The site on this BrnT family toxin poses a mixed chemical problem. Aromatic and aliphatic side chains lie among charged ones, across strands, loops and helices, so a binder must cover greasy surface without stranding polar groups away from water.

Target sequence: MEWDTANITHIARHNISPDELEEAVFDYPGLWERGRTGRYYLLSRTLSGRYIFAVFEYLKSGLARPVTARDMTDTEKRRYERRRGE

The starting design, a 94-residue minibinder that the modelling cannot reliably place on the target: QSKASREFQKALREYFKLRRKRAAARGGASKKLEKKLKKFEKVFKKIVKVFRKFGVPVPDDVRPGFLMMYYLPALEKGGKKVQKELLKLLKELQ

Co-folded model of the target and the binder:
């Protein structure tokens, strides 16, 4: 996972640290969806129960770079729970 | 959502459950738990080879949390061929 000053600062505006996003990616089974070309998004949770929506860009190296991360909306939470049960 | 996607997601959920169980074992994980985790990791390495076979660059140090993300472009490139190979490999975990 590729962190830089820009994406760290951007997700911090939503009170999400790199450690929290990494937890949602690496330690919780999230739902991945394809976005626009080169982008993928994740619906997941932290171990403490926080609902996180994140966007990653796919680099030519194959590495994933976080573009943004925030709390899920109520609609996204309902979508996540429905899809998790499918 | 295909059977391949559901089975892959189930395998990842089970792997993370076992990872959490190992993390909670303060005196060290049992031999049985370590053996099961190694089996998942071997299968995941074979899955990475499938993704690379279909033209998706996956880093050598990829962590299991990103595997589903790499599956998406692999599925786009290989379609049902990717699904079939994935299901074959996931059966090794049964």
């Amino acid at each position: 996972m590729e962190w830089d000053t820009a994406n760290i600062t951007h997700i911090a505006r939503h009170n999400i640290s790199p450690d929290e996003l990494e937890e949602a990616v690496f330690d919780y089974p999230g739902l991945w969806e394809r976005g626009r070309t080169g982008r993928y998004y994740l619906l997941s949770r932290t171990l403490s129960g926080r609902y996180i929506f994140a966007v990653f860009e796919y680099l030519k190296s194959g590495l994933a770079r976080p573009v943004t991360a925030r709390d899920m909306t109520d609609t996204e939470k309902r979508r996540y729970e429905r899809r998790r049960g499918e | 959502q295909s059977k391949a996607s559901r089975e892959f997601q189930k395998a990842l959920r089970e792997y993370f459950k076992l990872r959490r169980k190992r993390a909670a074992a303060r005196g060290g994980a049992s031999k049985k738990l370590e053996k099961k985790l190694k089996k998942f990791e071997k299968v995941f390495k074979k899955i990475v080879k499938v993704f690379r076979k279909f033209g998706v660059p996956v880093p050598d140090d990829v962590r299991p949390g990103f595997l589903m993300m790499y599956y998406l472009p692999a599925l786009e490139k290989g379609g049902k061929k990717v699904q079939k190979e994935l299901l074959k490999l996931l059966k090794e975990l049964q």

All structures and binding outcomes here are computed, with no experiment behind them.

## Variant 1: Q9V

Q: What's the predicted binding outcome of Q9V, in the binder's first helix?

A: No meaningful shift. Replacing a polar amide with a small branched hydrocarbon gives the binder no consistent target contact at this position. The starting design remains the running best.

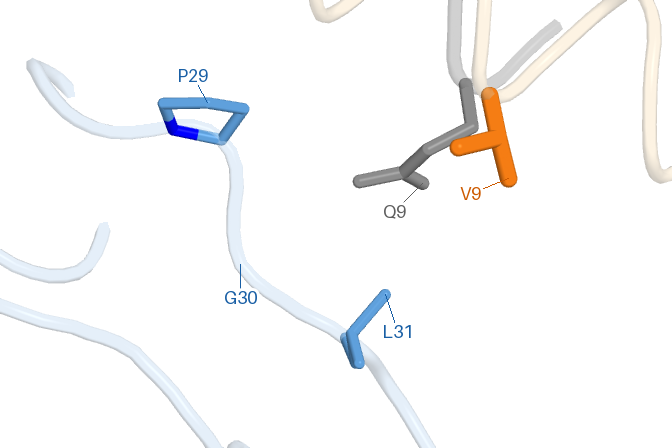
Q9V with the old side chain in gray, the new one in orange, and target P29, G30 and L31 in blue. In every panel, a dashed line is a polar contact in that particular model; the text counts only contacts that most of the models share.

## Variant 2: R13K

Q: Does R13K, in helix 1, leave the target bound more firmly than the running best does?

A: No, about as firmly, by prediction. Both side chains are long and positive, and neither design has a dependable placement from which to read contacts. R13 stays.

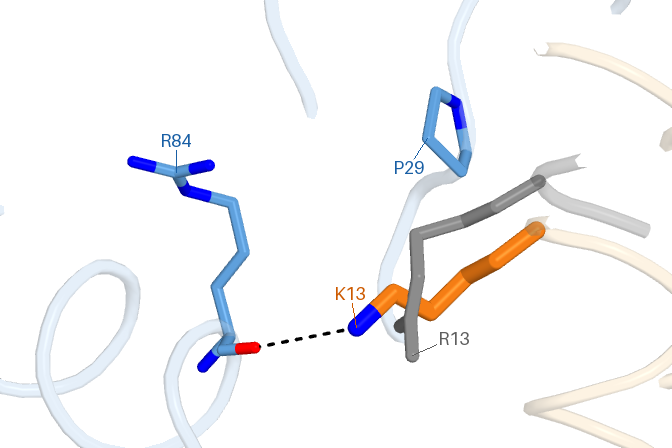
R13K with target P29 and R84.

## Variant 3: Y70W

Q: Could Y70W, in helix 3, weaken the interaction with the target?

A: Yes, it is predicted to weaken it. Tryptophan is bulkier and lacks tyrosine's hydroxyl, but with neither design reliably placed, contacts cannot explain the loss. Y70 stays.

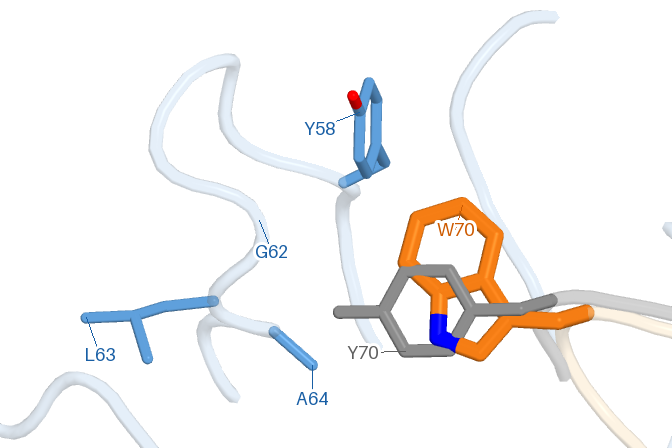
Y70W with target Y58, G62, L63 and A64.

## Variant 4: R63H

Q: Would swapping the running best for the loop variant R63H improve our hit?

A: Yes, a predicted improvement. The binder now settles into a defined position, with H63 lying against target F26 and hydrogen bonding to its backbone. A compact, mostly neutral ring may suit this aromatic neighbour better than a long, charged arginine. R63H is carried forward.

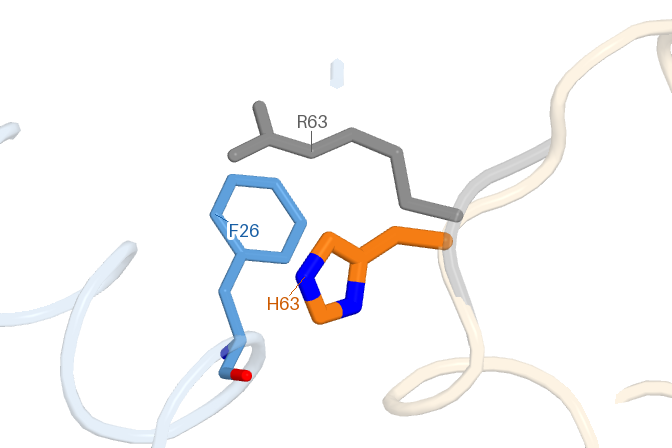
R63H with target F26.

## Variant 5: L72E

Q: Is the helix 3 variant L72E a stronger binder than the running best, or a weaker one?

A: A weaker one, as modelled. L72 rests against target W32, E33, R34 and Y40, whereas with glutamate the binder's placement becomes uncertain. Burying a carboxylate beside aromatic rings and another acid is probably costly. L72 stays.

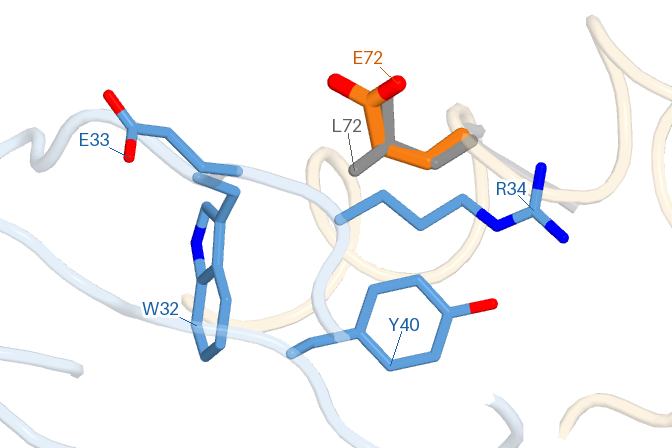
L72E with target W32, E33, R34 and Y40.

## Variant 6: F16Y

Q: What does F16Y, in helix 1, do to affinity for the target?

A: It leaves predicted affinity about the same. F16 covers target F26, D27, Y28 and P29. Tyrosine keeps all but D27 and hydrogen bonds to the backbone of target V25, while binder H63 loses its bond to target F26. These changes may cancel, and F16 stays.

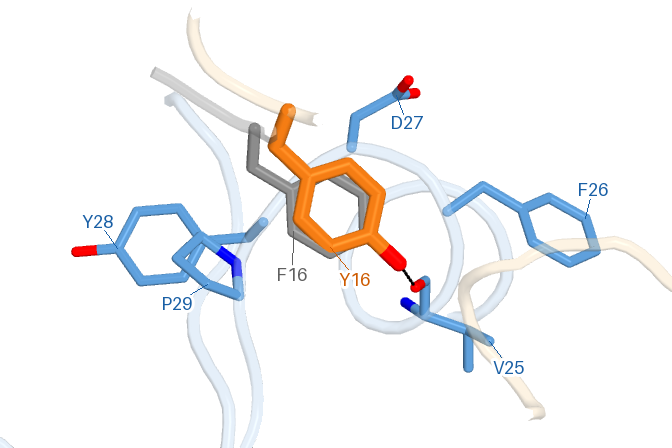
F16Y with target V25 through P29.

## Variant 7: Y70F

Q: What's the predicted binding outcome of Y70F, in helix 3?

A: A reduction. Y70 lies against target Y58 and G62 and hydrogen bonds to the G62 backbone. Removing just the hydroxyl leaves no trustworthy bound arrangement, suggesting that this bond helps seat the helix. Tryptophan, which also fares worse, lacks that hydroxyl too. Y70 stays.

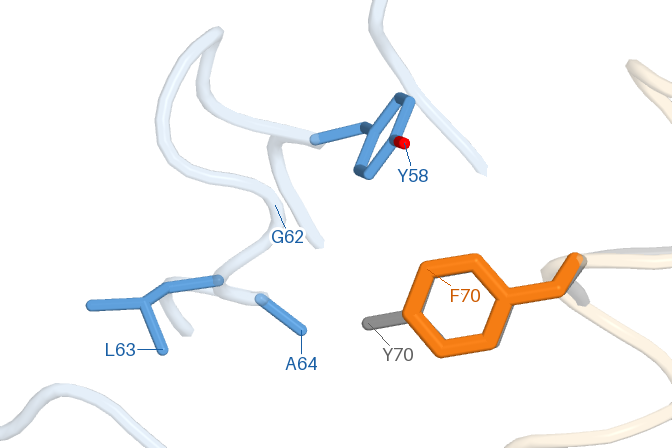
Y70F with target Y58, G62, L63 and A64.

## Variant 8: M69F

Q: Could M69F, in helix 3, weaken the interaction?

A: Unlikely; it is expected to stay similar. M69 touches target W32, Y40 and A64, and phenylalanine also reaches F56 and Y58. Binder Q9 gains a hydrogen bond to the target G30 backbone and binder V56 meets target Y58, but binder R19 loses its salt bridge with target D27. The wider contact brings no clear gain, so M69 stays.

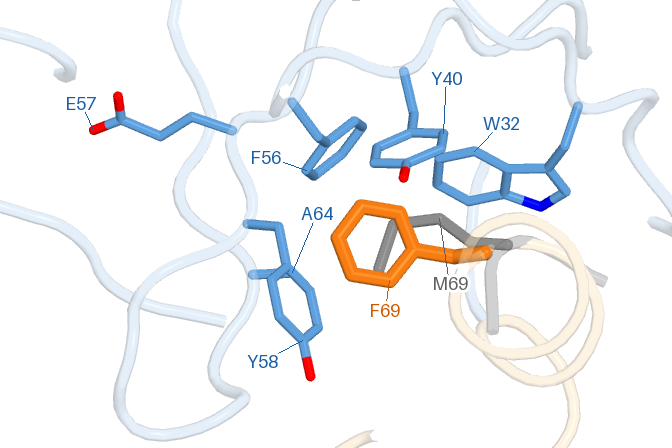
M69F with target W32, Y40, F56, Y58 and A64.

## Variant 9: E76R

Q: Would swapping the running best for the helix 3 variant E76R improve our hit?

A: No, it's predicted to be a lateral change. E76 forms a salt bridge with target R34, and arginine still lies against R34 despite their like charges. Binder Q9 gains a hydrogen bond to the target G30 backbone, while binder P57 loses its backbone bond to target Y58. The salt bridge appears dispensable, though E76 stays.

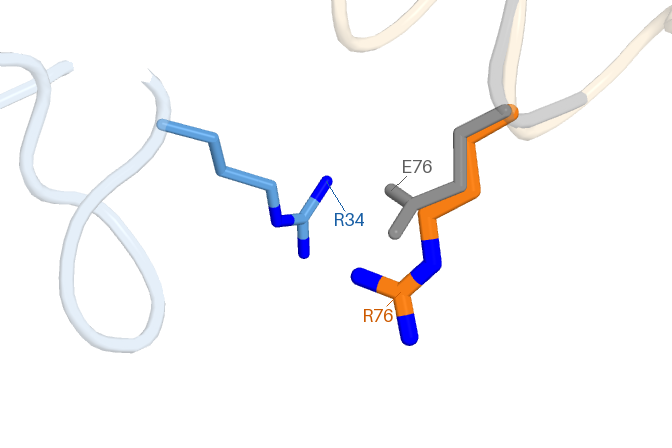
E76R with target R34.

## Variant 10: F66Y

Q: Which better describes the helix 3 variant F66Y: stronger than the running best, or weaker?

A: Weaker, by prediction. F66 nestles among target M1, V25, F26, W32, F56 and A64, and with tyrosine the binder no longer docks convincingly. This greasy pocket probably lacks the room or the partner that a hydroxyl needs. F66 stays.

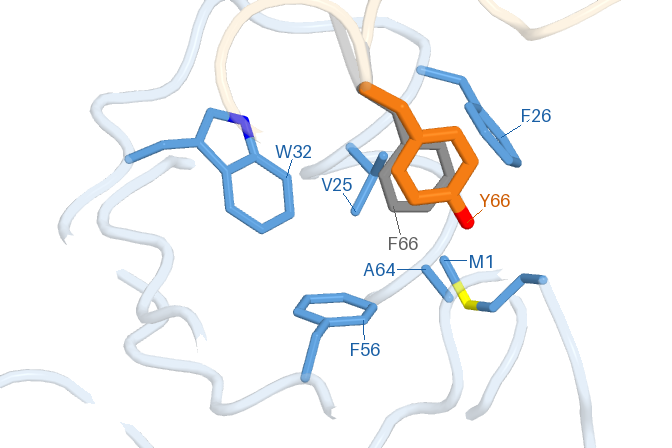
F66Y with target M1, V25, F26, W32, F56 and A64.

## Variant 11: E76L

Q: Please excuse the basic question, but what does E76L, in helix 3, do to affinity?

A: It sharply reduces predicted affinity. Leucine cannot form the salt bridge with target R34, and the binder's position becomes uncertain. Since arginine is tolerated, the likely need is for a long, water-friendly side chain of either charge. E76 stays.

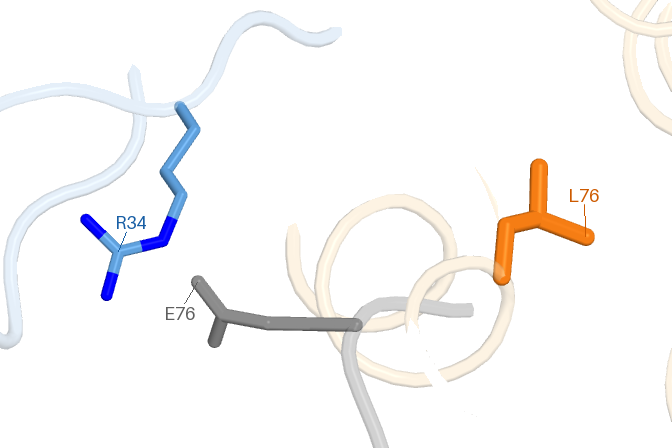
E76L, overlaid on the earlier design's pose, with target R34.

## Variant 12: M68G

Q: What's the predicted binding outcome of M68G, in helix 3?

A: A large improvement. M68 leans on target W32, which glycine hardly grazes. Binder Q9, however, now meets target L31 and hydrogen bonds to the backbones of P29 and G30. Removing bulk may let the binder seat more favorably, outweighing the loss of its R19 salt bridge with target D27 and its H63 bond to target F26. M68G is carried forward.

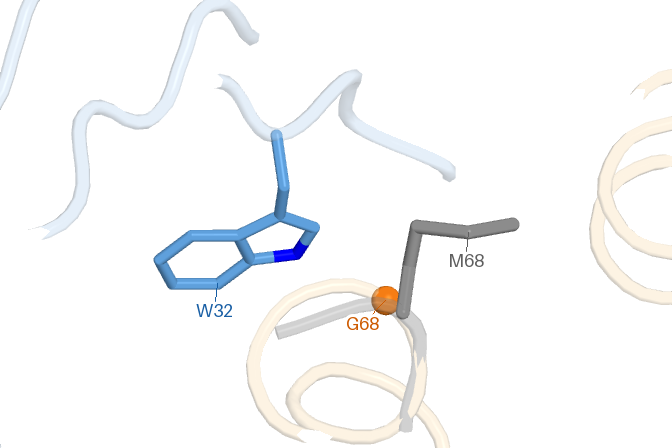
M68G with target W32.

## Variant 13: H63D

Q: I'm curious: does the loop mutation H63D leave the target bound more firmly than the running best does?

A: No, far less firmly, as modelled. Aspartate still touches target F26, while binder Q9 loses its bond to the target P29 backbone. That hardly explains so large a drop. Since histidine also beats arginine, a full charge may be unwelcome beside F26. H63 stays.

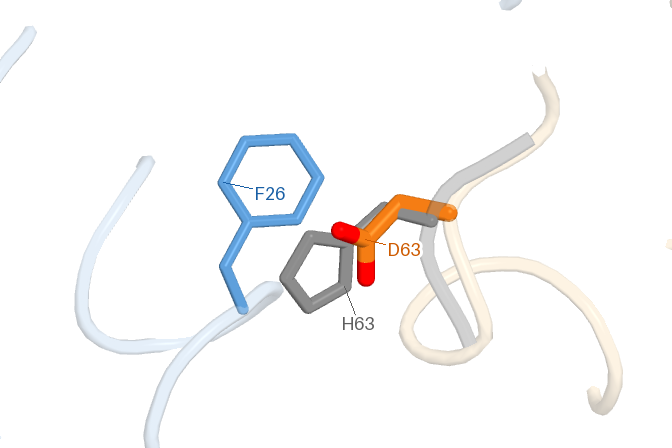
H63D with target F26.

## Variant 14: P73I

Q: Could P73I, in helix 3, weaken the interaction?

A: Unlikely; it is predicted to strengthen it. Proline touches target Y40, while isoleucine spans Y40 and Y58, and binder E76 gains a hydrogen bond to Y40. Fuller cover of these rings, and perhaps a more regular helix, seem to outweigh two losses: binder P57's backbone bond to target Y58 and binder L72's contact with target R34. P73I is carried forward.

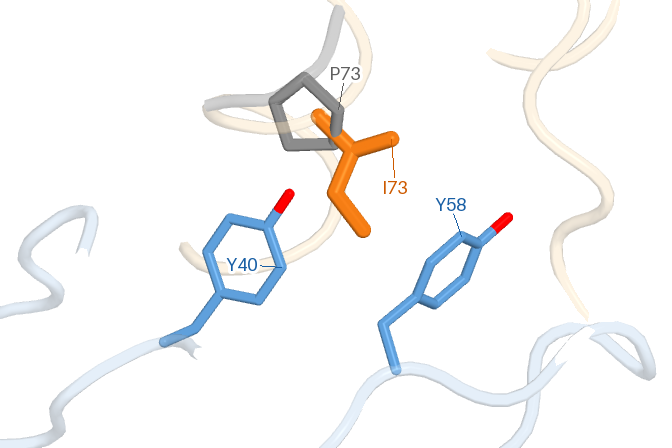
P73I with target Y40 and Y58.

## Variant 15: F16N

Q: Would swapping the running best for the helix 1 variant F16N improve our hit?

A: No, a predicted setback. Asparagine only brushes target F26, D27, Y28 and P29, which phenylalanine covers. Binder R19 gains a salt bridge with target D27 and a hydrogen bond to the F26 backbone, but these apparently cannot replace the nonpolar contact. F16 stays.

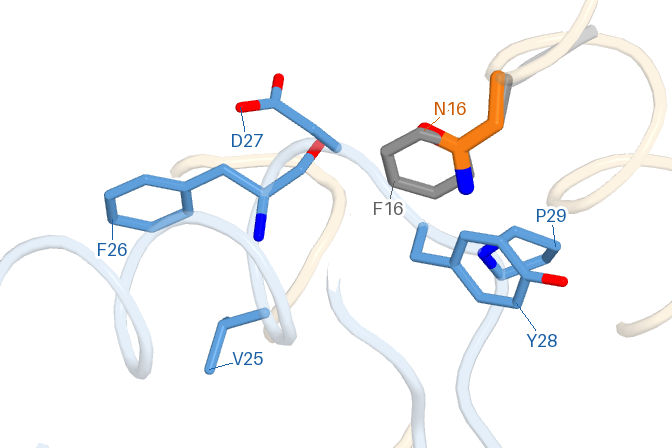
F16N with target V25 through P29.

## Variant 16: P57K

Q: Is the loop variant P57K a stronger binder than the running best, or a weaker one?

A: A stronger one, by prediction. Proline rests on target Y58, whereas K57 hydrogen bonds to Y58 through its backbone and touches target S61. Binder Y70 gives up its packing against target G62. No salt bridge appears, so the gain may owe more to a freer backbone than to charge. P57K is carried forward.

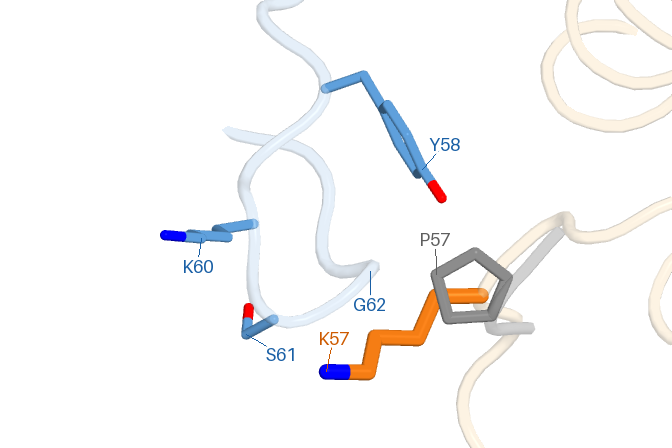
P57K with target Y58, K60, S61 and G62.

## Variant 17: F16I

Q: What does F16I, in helix 1, do to affinity for the target?

A: It leaves predicted affinity essentially alone. Isoleucine loses target F26 but keeps D27, Y28 and P29, and binder R20 now touches target D27. With tyrosine tolerated and asparagine worse, nonpolar bulk seems to matter more than aromaticity. F16 stays.

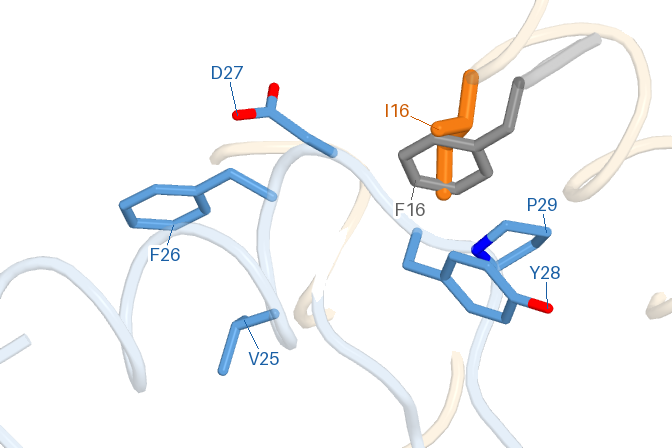
F16I with target V25 through P29.

## The resulting design

The overall best carries P57K, R63H, M68G and P73I. It has a confidently modelled interface and is predicted to bind far better than the start.

Its sequence: QSKASREFQKALREYFKLRRKRAAARGGASKKLEKKLKKFEKVFKKIVKVFRKFGVKVPDDVHPGFLGMYYLIALEKGGKKVQKELLKLLKELQ

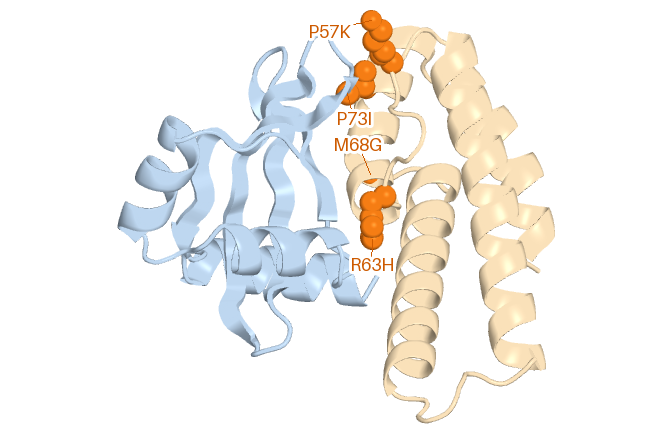
The whole final complex, with the target pale blue, the binder pale orange and side chains that differ from the start as orange spheres.

## What this target wants

The predictions favor a binder whose third helix lays a largely nonpolar face across target W32, Y40, F56 and Y58. On the binder, that means phenylalanine at 66, methionine or phenylalanine at 69, leucine at 72 and isoleucine at 73. Tyrosine is favored at 70, probably for its bond to the target G62 backbone. Glycine does far better than methionine at 68, and 76 accepts a long side chain of either charge.

Around that helix, the predictions favor a sizeable hydrophobic or aromatic residue at binder position 16 to cover target D27 through P29, with binder Q9 and R13 touching target L31 and P29, respectively. In the binder's loop, they favor histidine at 63 beside target F26 and lysine over proline at 57, while P59 rests on target G62 and L63.

They disfavor adding a hydroxyl at binder position 66 or removing it at 70, an acid at 63 or 72, a small polar residue at 16, and leucine at 76. An added salt bridge or a wider contact does not by itself ensure better predicted binding.